Design review: a minibinder against an ArsR/SmtB family transcription factor

The target is an ArsR/SmtB family transcription factor from Ahrensia, and the sequence used may be only one domain of it. Proteins of this family are typically small DNA-binding repressors. The binder is a 94-residue helical minibinder. Every structure here was a computer model, and every binding effect was predicted from those models, not measured. Each variant was compared with the reference, meaning the best design so far, and replaced it only if predicted to bind better.

Target sequence: MLSVQREEIEILKSRADEVAGILSLMANSKRLLILCFLADGEASVGKIQDTLGIGQSSLSQHLTKLREGNVVATRRDAQTIYYRLADERIVAMMNALCDTFVKGG

Starting binder sequence: SLIRIFIELIKDLRLAARYFKERREESPEEREKERDFRELAKLFMRGFYRALAREYGRERFREFEELVEAYERGELEDEETFRRALEILRRARQ

Predicted structure:
Amino acid sequence: MLSVQREEIEILKSRADEVAGILSLMANSKRLLILCFLADGEASVGKIQDTLGIGQSSLSQHLTKLREGNVVATRRDAQTIYYRLADERIVAMMNALCDTFVKGG
Amino acid sequence: SLIRIFIELIKDLRLAARYFKERREESPEEREKERDFRELAKLFMRGFYRALAREYGRERFREFEELVEAYERGELEDEETFRRALEILRRARQ
């Protein structure tokens, strides 16, 4: 009984660290805009930059942080790298925010 | 279902709220992260209500909207808000 409770507590602490990390990465205005843009589908770095007007160096830093945090994933098609939201949990989070944040609704 | 998805997301918000509350005394940076989290959580909760209202109608989730409004105004703590939101959604799933 006590060992099962300790294991459950350790699982909860690990999940809290993971979820808090994801939310900390989302809680930045530029990163949140990038994620909302990606909610409509994958996009190249150039498309993100052109649409959102974010400087190239700043965009690169944000995308790196999001990728290293497993919030976004990439695929390569020849010389182009495309970014997408990493998994269905992230998609669900961004879908909940899209109308409220991006569209002003 | 949309309700099931939001139950899981709110459970995650609840875990994150506890995480940031435990760490806010460690540094000014951790306190800033907690403030940023809380603002983001308000946006999530408003988004959850809007989606639920669109899918199921406003009247079915009026209690949820009242909860969101109180949270946005700073009248409720994170834990109390998320606990009550889960109760509402779990009842609605039945």
């Amino acid at each position: 009984m006590l060992s099962v409770q300790r294991e459950e507590i350790e699982i909860l602490k690990s999940r809290a660290d993971e979820v808090a990390g994801i939310l900390s990465l989302m809680a930045n205005s530029k990163r949140l805009l990038i994620l909302c843009f990606l909610a409509d589908g994958e996009a190249s770095v150039g498309k993100i930059q052109d649409t959102l007007g974010i400087g190239q160096s700043s965009l690169s830093q944000h995308l790196t942080k999001l990728r290293e945090g497993n919030v976004v994933a990439t695929r390569r098609d020849a010389q182009t790298i495309y970014y997408r939201l990493a998994d269905e949990r992230i998609v669900a989070m961004m879908n909940a925010l899209c109308d409220t944040f991006v569209k002003g609704g | 279902s949309l309700i099931r998805i939001f139950i899981e997301l709110i459970k995650d918000l609840r875990l994150a709220a506890r995480y940031f509350k435990e760490r806010r005394e460690e540094s000014p940076e951790e306190r800033e992260k907690e403030r940023d989290f809380r603002e983001l959580a308000k946006l999530f909760m408003r988004g959850f209500y809007r989606a639920l209202a669109r899918e199921y109608g406003r009247e079915r989730f009026r209690e949820f909207e009242e909860l969101v409004e109180a949270y946005e105004r700073g009248e409720l703590e994170d834990e109390e808000t998320f606990r009550r939101a889960l109760e509402i959604l779990r009842r609605a799933r039945q």

The site is formed mostly by two helical stretches of the target, residues 12 to 32 and 89 to 101. It is largely greasy, with many small alanines, and has charged residues such as Arg15, Asp17 and Asp99 among them. In the starting model, binder helix 1 used Leu9, Asp12, Leu15, Tyr19 and Phe20, with Asp12 forming a salt bridge to target Arg15. Binder helix 2 used Phe37, Leu40, Phe44, Phe48 and Arg54.

1. The first variant carried I5L, K11A and R50E. Binder Ile5 had only grazed target Ala92, Lys11 had no steady contact, and Arg50 had brushed target Thr100. Predicted effect: favorable for binding, by a clear margin, so all three mutations entered the reference. In the new model Leu5 sat firmly against Ala92 and Glu50 against Thr100, while the Arg54 salt bridge to target Asp99 was lost. The fuller contacts at 5 and 50 may have helped, but the mutations were not separated.

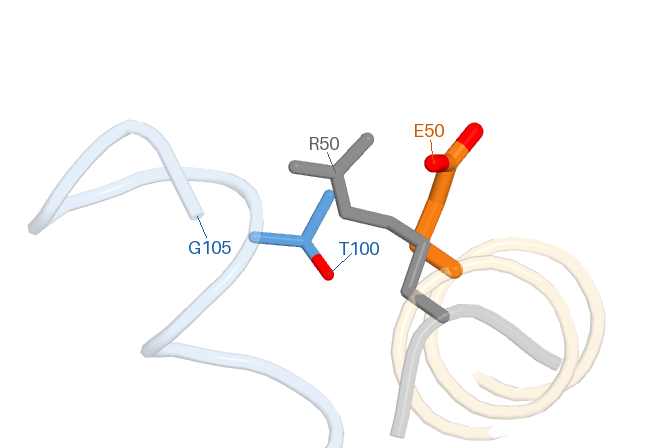
Close-up of R50E, with the old side chain in gray, the new one in orange, and target residues Thr100 and Gly105 in blue. In every panel, a dashed line is a polar contact in that particular model; a bond that most other predictions lack is treated as absent in the text.

2. The next variant combined L5Y and F37D. In the reference, binder Leu5 lay against target Ala92 and Phe37 against target Leu23. Predicted affinity for the target fell far below that of the reference, which was kept. The model gave no dependable placement for either new residue. A likely factor is the charge that Asp37 would bring to greasy Leu23.

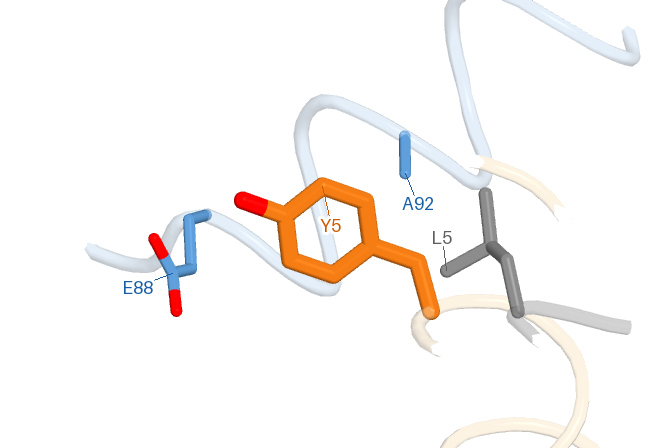
Close-up of L5Y, with target residues Glu88 and Ala92.

3. This variant carried L5T, L9V and E50R. Binder Leu5 touched target Ala92, Leu9 touched target Met93, and Glu50 touched target Thr100. It was predicted to be a strongly affinity-reducing change, and the reference stood. Val9 still met Met93, but Thr5 and Arg50 made only slight contact with Ala92 and Thr100. The smaller, more polar Thr5 probably covered Ala92 less well.

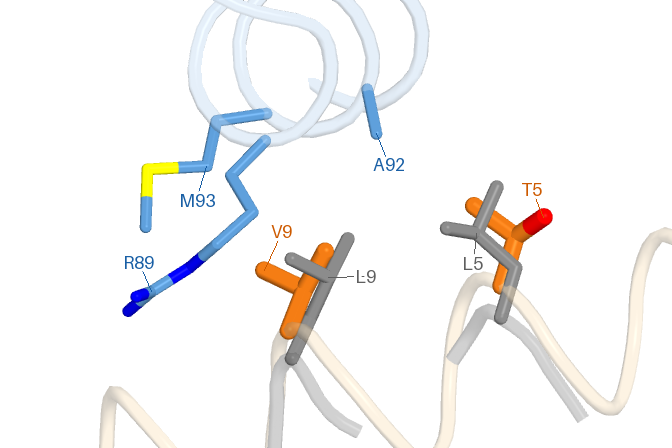
Close-up of L9V and L5T, with target residues Arg89, Ala92 and Met93.

4. Here the mutations were F37L, L43D and F48L. Binder Phe37 sat on target Leu23, Leu43 on target Leu97 and Phe101, and Phe48 on target Ala96. The predicted grip on the target loosened greatly, and the reference was unchanged. The model could not settle the new interface. Asp43 would place a charge beside two greasy target residues, a plausible reason for the drop.

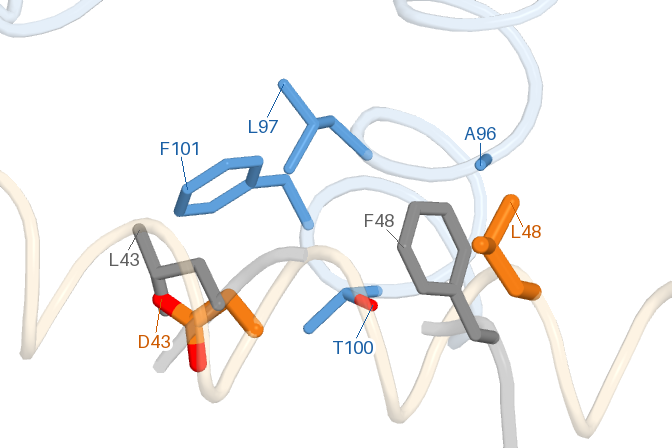
Close-up of L43D and F48L, with target residues Ala96, Leu97, Thr100 and Phe101.

5. This variant joined Y19N, F20L and F44V. Binder Tyr19 lay against target Ala16, Asp17 and Ala20; Phe20 also met Ala20; and Phe44 filled the space by target Met26, Met93 and Leu97. Predicted effect: strongly unfavorable for binding, so the reference remained. No trustworthy pose emerged. All three mutations removed an aromatic ring, which likely cost greasy contact area.

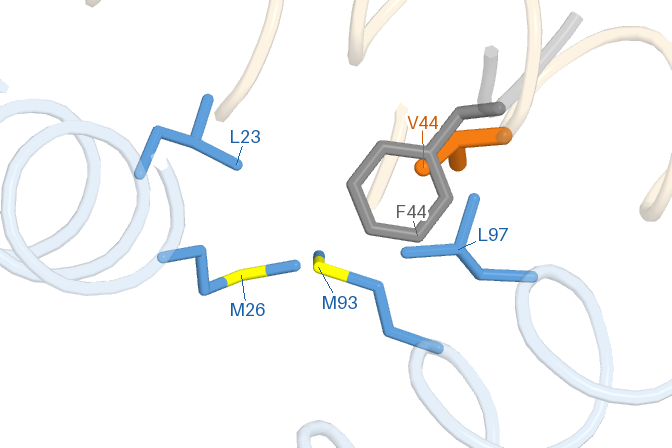
Close-up of F44V, with target residues Leu23, Met26, Met93 and Leu97.

6. The mutations were F44Y and R54I. Binder Phe44 was buried against target Met26, Met93 and Leu97, while Arg54 only skimmed target Thr100. Relative to the reference, predicted affinity dropped sharply, and nothing was carried forward. The new contacts could not be modelled reliably. Tyr44 keeps the ring but adds a polar hydroxyl, which may suit these greasy neighbors poorly.

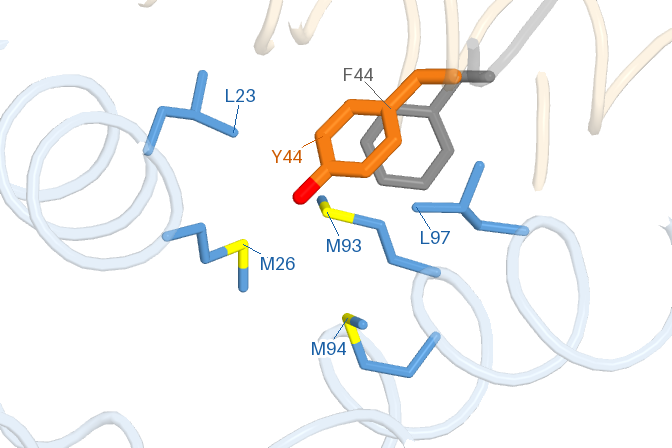
Close-up of F44Y, with target residues Leu23, Met26, Met93, Met94 and Leu97.

7. This variant paired L15M with F20W. Binder Leu15 rested on target Arg15, and Phe20 on target Ala20. The pair was predicted to be a strongly affinity-reducing change, leaving the reference as it was. The modelled interface was again uncertain. Trp20 is larger than Phe and may have been too bulky for its place beside Ala20.

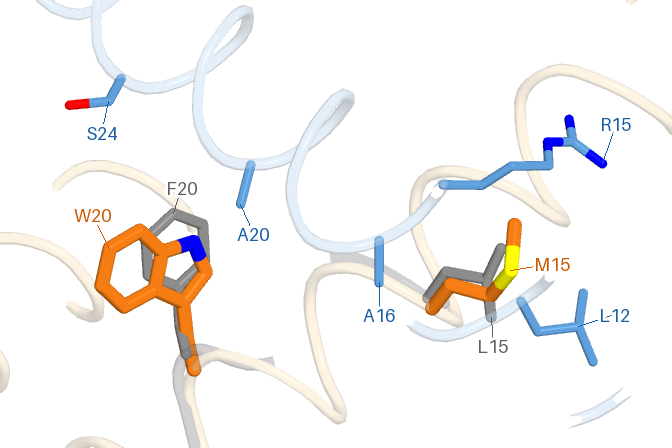
Close-up of L15M and F20W, with target residues Leu12, Arg15, Ala16, Ala20 and Ser24.

8. Four mutations came together: I3L, F6Y, D78P and A92I. Binder Phe6 touched target Ala96; the other three positions had no steady target contact. The predicted grip on the target tightened clearly, and all four mutations joined the reference. Tyr6 touched Ala96 more lightly than Phe6 had, but Phe44 regained target Leu23 and Arg54 regained its salt bridge to target Asp99. The contacts at the mutated positions do not explain the gain.

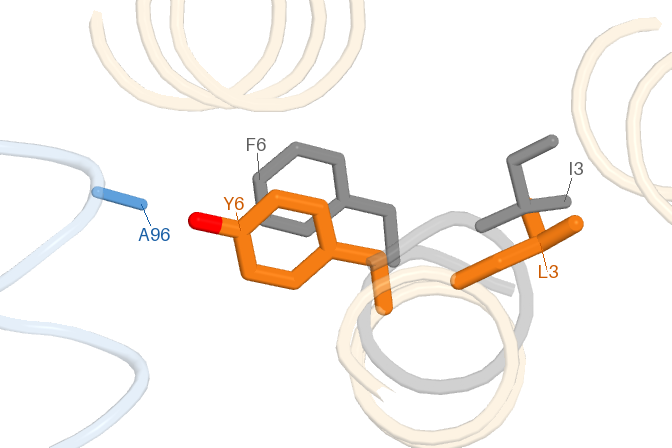
Close-up of F6Y and I3L, with target residue Ala96.

9. This variant carried L13I and R46A. Binder Leu13 lay against target Leu23, and Arg46 made slight contact with target Thr100. Predicted effect: favorable for binding, again clearly, and both mutations were kept. Ile13 still met Leu23 and Ala46 still skimmed Thr100. Elsewhere, binder Ala16 now sat on target Val19 and Ala20, and the backbone of binder Gly47 hydrogen-bonded to Thr100. Replacing long, charged Arg46 with small Ala may have allowed a closer fit, though L13I could also have contributed.

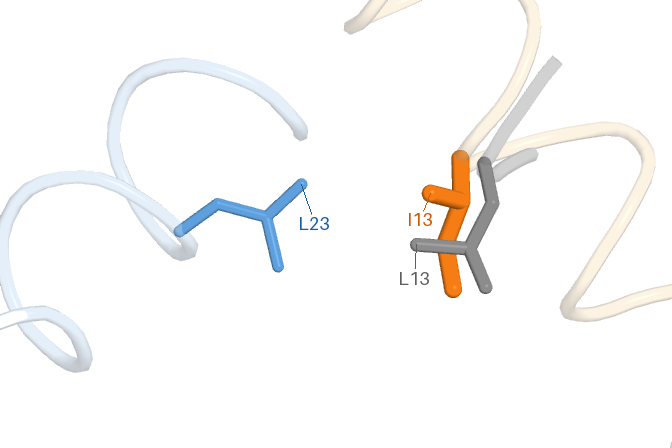
Close-up of L13I, with target residue Leu23.

10. The mutations were Y19R, F44V and F48R. Binder Tyr19 met target Ala16, Asp17 and Ala20 and hydrogen-bonded to Asp17; Phe44 met target Leu23, Met93 and Leu97; Phe48 met target Ala96. Predicted affinity fell far below the reference, which stayed in place. No pose could be relied on. Losing three aromatic rings at once, two of them to charged Arg, probably weakened the greasy contact.

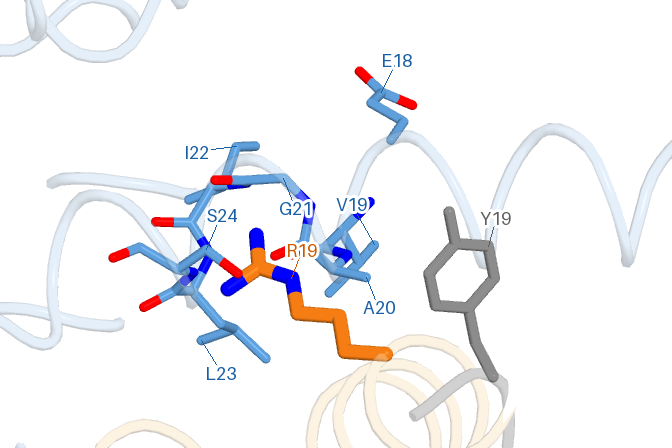
Close-up of Y19R laid onto the earlier design's pose, with target residues Glu18 to Ser24.

11. This variant carried L5A, L15D, Y19W and D36Q. Binder Leu5 touched target Ala92; Leu15 touched target Leu12, Arg15 and Ala16; Tyr19 held its contacts around target Asp17; and Asp36 grazed target Ala27. Together they were predicted to be a strongly affinity-reducing change, and the reference stood. The model left the interface unresolved. Asp15 could in principle attract Arg15, but it gives up the greasy surface that faced Leu12 and Ala16, a likely cost.

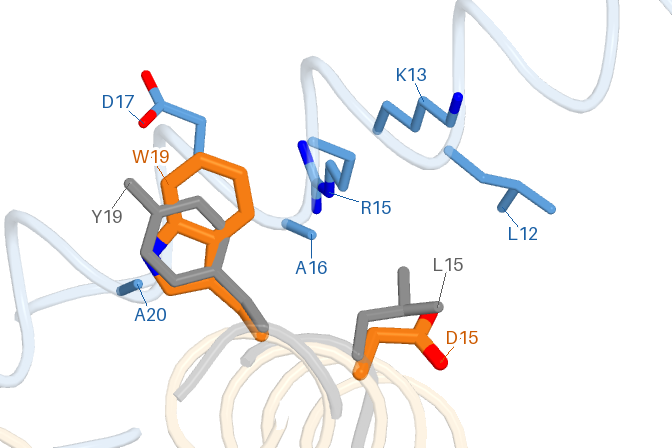
Close-up of Y19W and L15D laid onto the earlier design's pose, with target residues Leu12, Lys13, Arg15, Ala16, Asp17 and Ala20.

12. Here F20M was combined with G47N. Binder Phe20 lay on target Ala20, and the Gly47 backbone hydrogen-bonded to target Thr100. The predicted grip on the target loosened greatly, so the reference was retained. The new arrangement was not modelled with confidence. Asn47 adds a side chain where Gly had none, which may have crowded the contact.

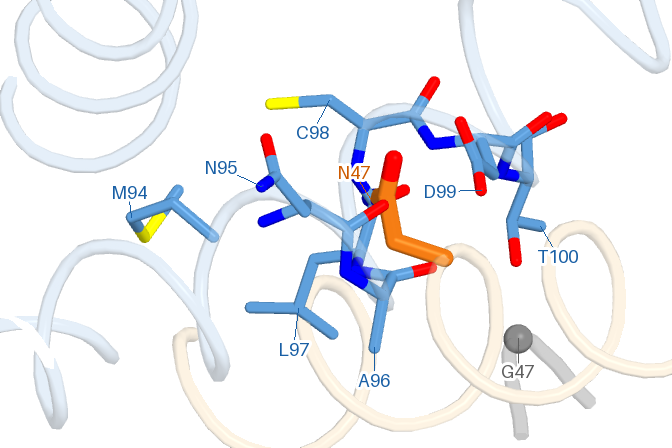
Close-up of G47N laid onto the earlier design's pose, with target residues Met94 to Thr100.

13. The mutations were A16L, Y19K and G47Q. Binder Ala16 sat against target Val19 and Ala20, Tyr19 against target Ala16, Asp17 and Ala20, and the Gly47 backbone bonded to target Thr100. Predicted effect: strongly unfavorable for binding, with no change of reference. The pose was unreliable. Leu16 and Gln47 are both larger than the residues they replaced, so crowding is a reasonable suspicion.

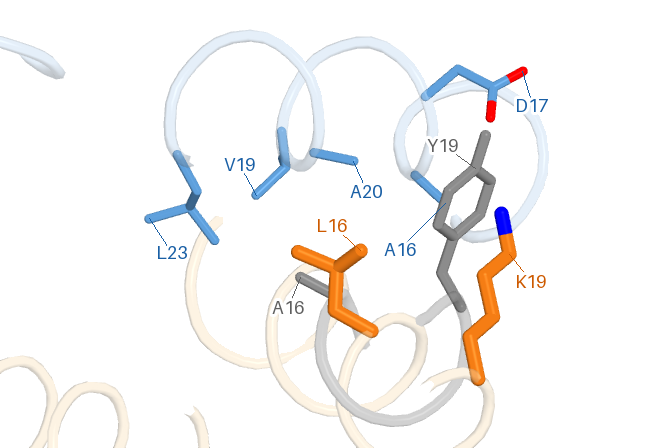
Close-up of A16L and Y19K, with target residues Ala16, Asp17, Val19, Ala20 and Leu23.

14. This variant held L15I, A16Y, F20W and A46Q. Binder Leu15 met target Leu12, Arg15 and Ala16; Ala16 met target Val19 and Ala20; Phe20 met Ala20; and Ala46 brushed target Thr100. Predicted affinity was far lower than the reference's, and the reference held. No settled interface was modelled. Tyr16 is much larger than Ala, and probably too large for this close contact.

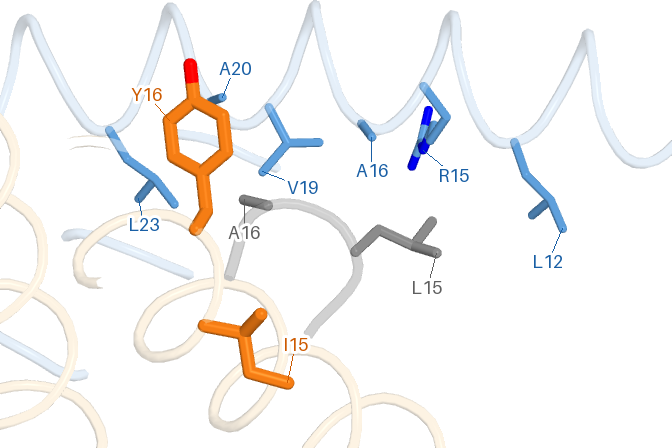
Close-up of A16Y and L15I laid onto the earlier design's pose, with target residues Leu12, Arg15, Ala16, Val19, Ala20 and Leu23.

15. The mutations were D36A, A46D and F48Y. Binder Asp36 and Ala46 made slight contact with target Ala27 and Thr100, and Phe48 lay on target Ala96. The set was predicted to be a strongly affinity-reducing change, and was not carried forward. Yet Tyr48 still covered Ala96, and Asp46 touched Thr100 more fully. The Tyr19 hydrogen bond to target Asp17 disappeared, but the contacts alone do not account for so large a fall.

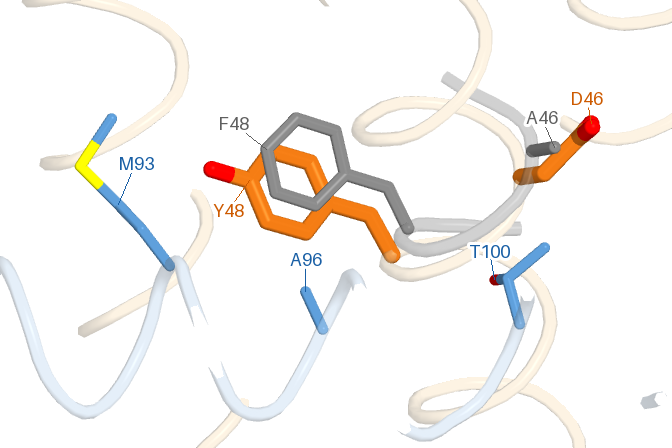
Close-up of F48Y and A46D, with target residues Met93, Ala96 and Thr100.

16. This variant paired D12E with D36Y. Binder Asp12 formed a salt bridge with target Arg15 and rested on target Val19; Asp36 grazed target Ala27. The predicted grip on the target loosened greatly, and the reference was kept. The model offered no firm contacts. Glu12 preserves the charge but is longer, so length may matter here as well as charge.

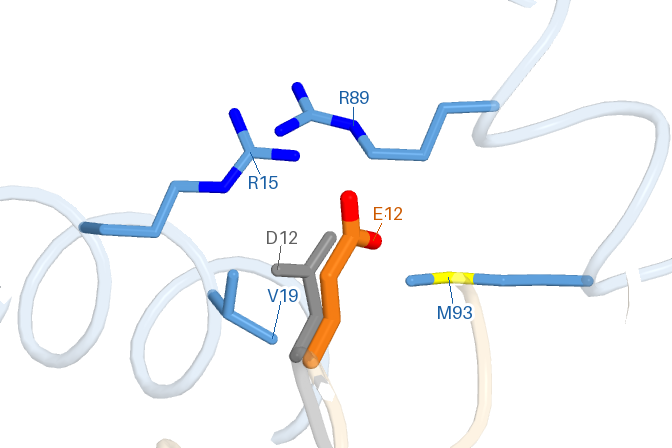
Close-up of D12E laid onto the earlier design's pose, with target residues Arg15, Val19, Arg89 and Met93.

17. The mutations were L9M, A16V, K33L and L40P. Binder Leu9 met target Ala92 and Met93, Ala16 met target Val19 and Ala20, Lys33 skimmed target Ser24, and Leu40 met target Leu23, Ala27 and Leu97. Predicted effect: strongly unfavorable for binding, and the reference did not change. The interface could not be placed with confidence. Proline tends to disrupt helices, so L40P is a likely contributor.

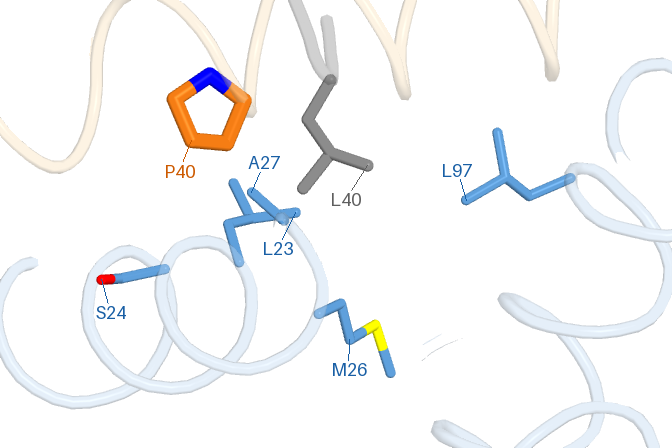
Close-up of L40P, with target residues Leu23, Ser24, Met26, Ala27 and Leu97.

The overall best was the ninth variant, predicted to bind far better than the starting design, with a confidently modelled interface.

Final binder sequence: SLLRLYIELIADIRLAARYFKERREESPEEREKERDFRELAKLFMAGFYEALAREYGRERFREFEELVEAYERGELEPEETFRRALEILRRIRQ

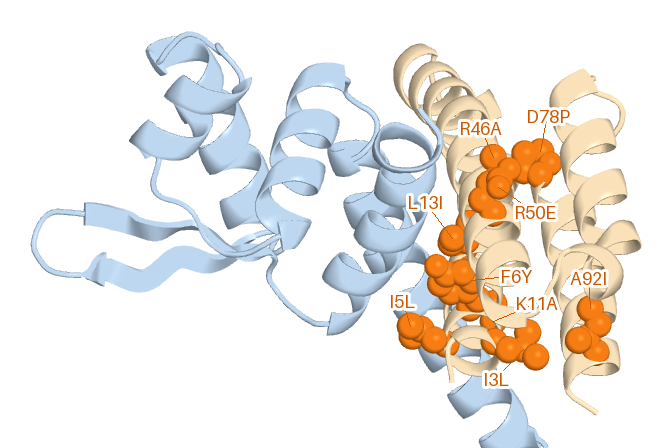
The whole final complex, with the target in pale blue, the binder in pale orange, and side chains that differ from the start as orange spheres.

The predictions favor a binder that lays two helices along this greasy site. On helix 1, they favor Leu at 5, 9 and 15, facing target Ala92, Met93 and the Leu12 to Ala16 stretch. Asp12 pairs with target Arg15, and small Ala16 fits beside Val19 and Ala20. Tyr19 offers both a ring and a hydrogen bond near Asp17, and Phe20 covers Ala20. On helix 2, Phe37, Leu40, Phe44 and Phe48 supply the greasy contact to Leu23, Leu97, Met93 and Ala96, Gly47 lets the backbone reach Thr100, and Arg54 pairs with Asp99.

What to avoid follows the same pattern: charge facing the greasy patches, bulk at 16 or 47, a proline in helix 2, and replacements for the aromatic residues at 19, 20, 44 and 48. Even close substitutes, such as Tyr for Phe44 or Trp for Tyr19, appeared only in variants predicted to be much weaker. Every variant combined several mutations, however, so each position's own share remains uncertain. Testing these mutations singly would be the most informative next step.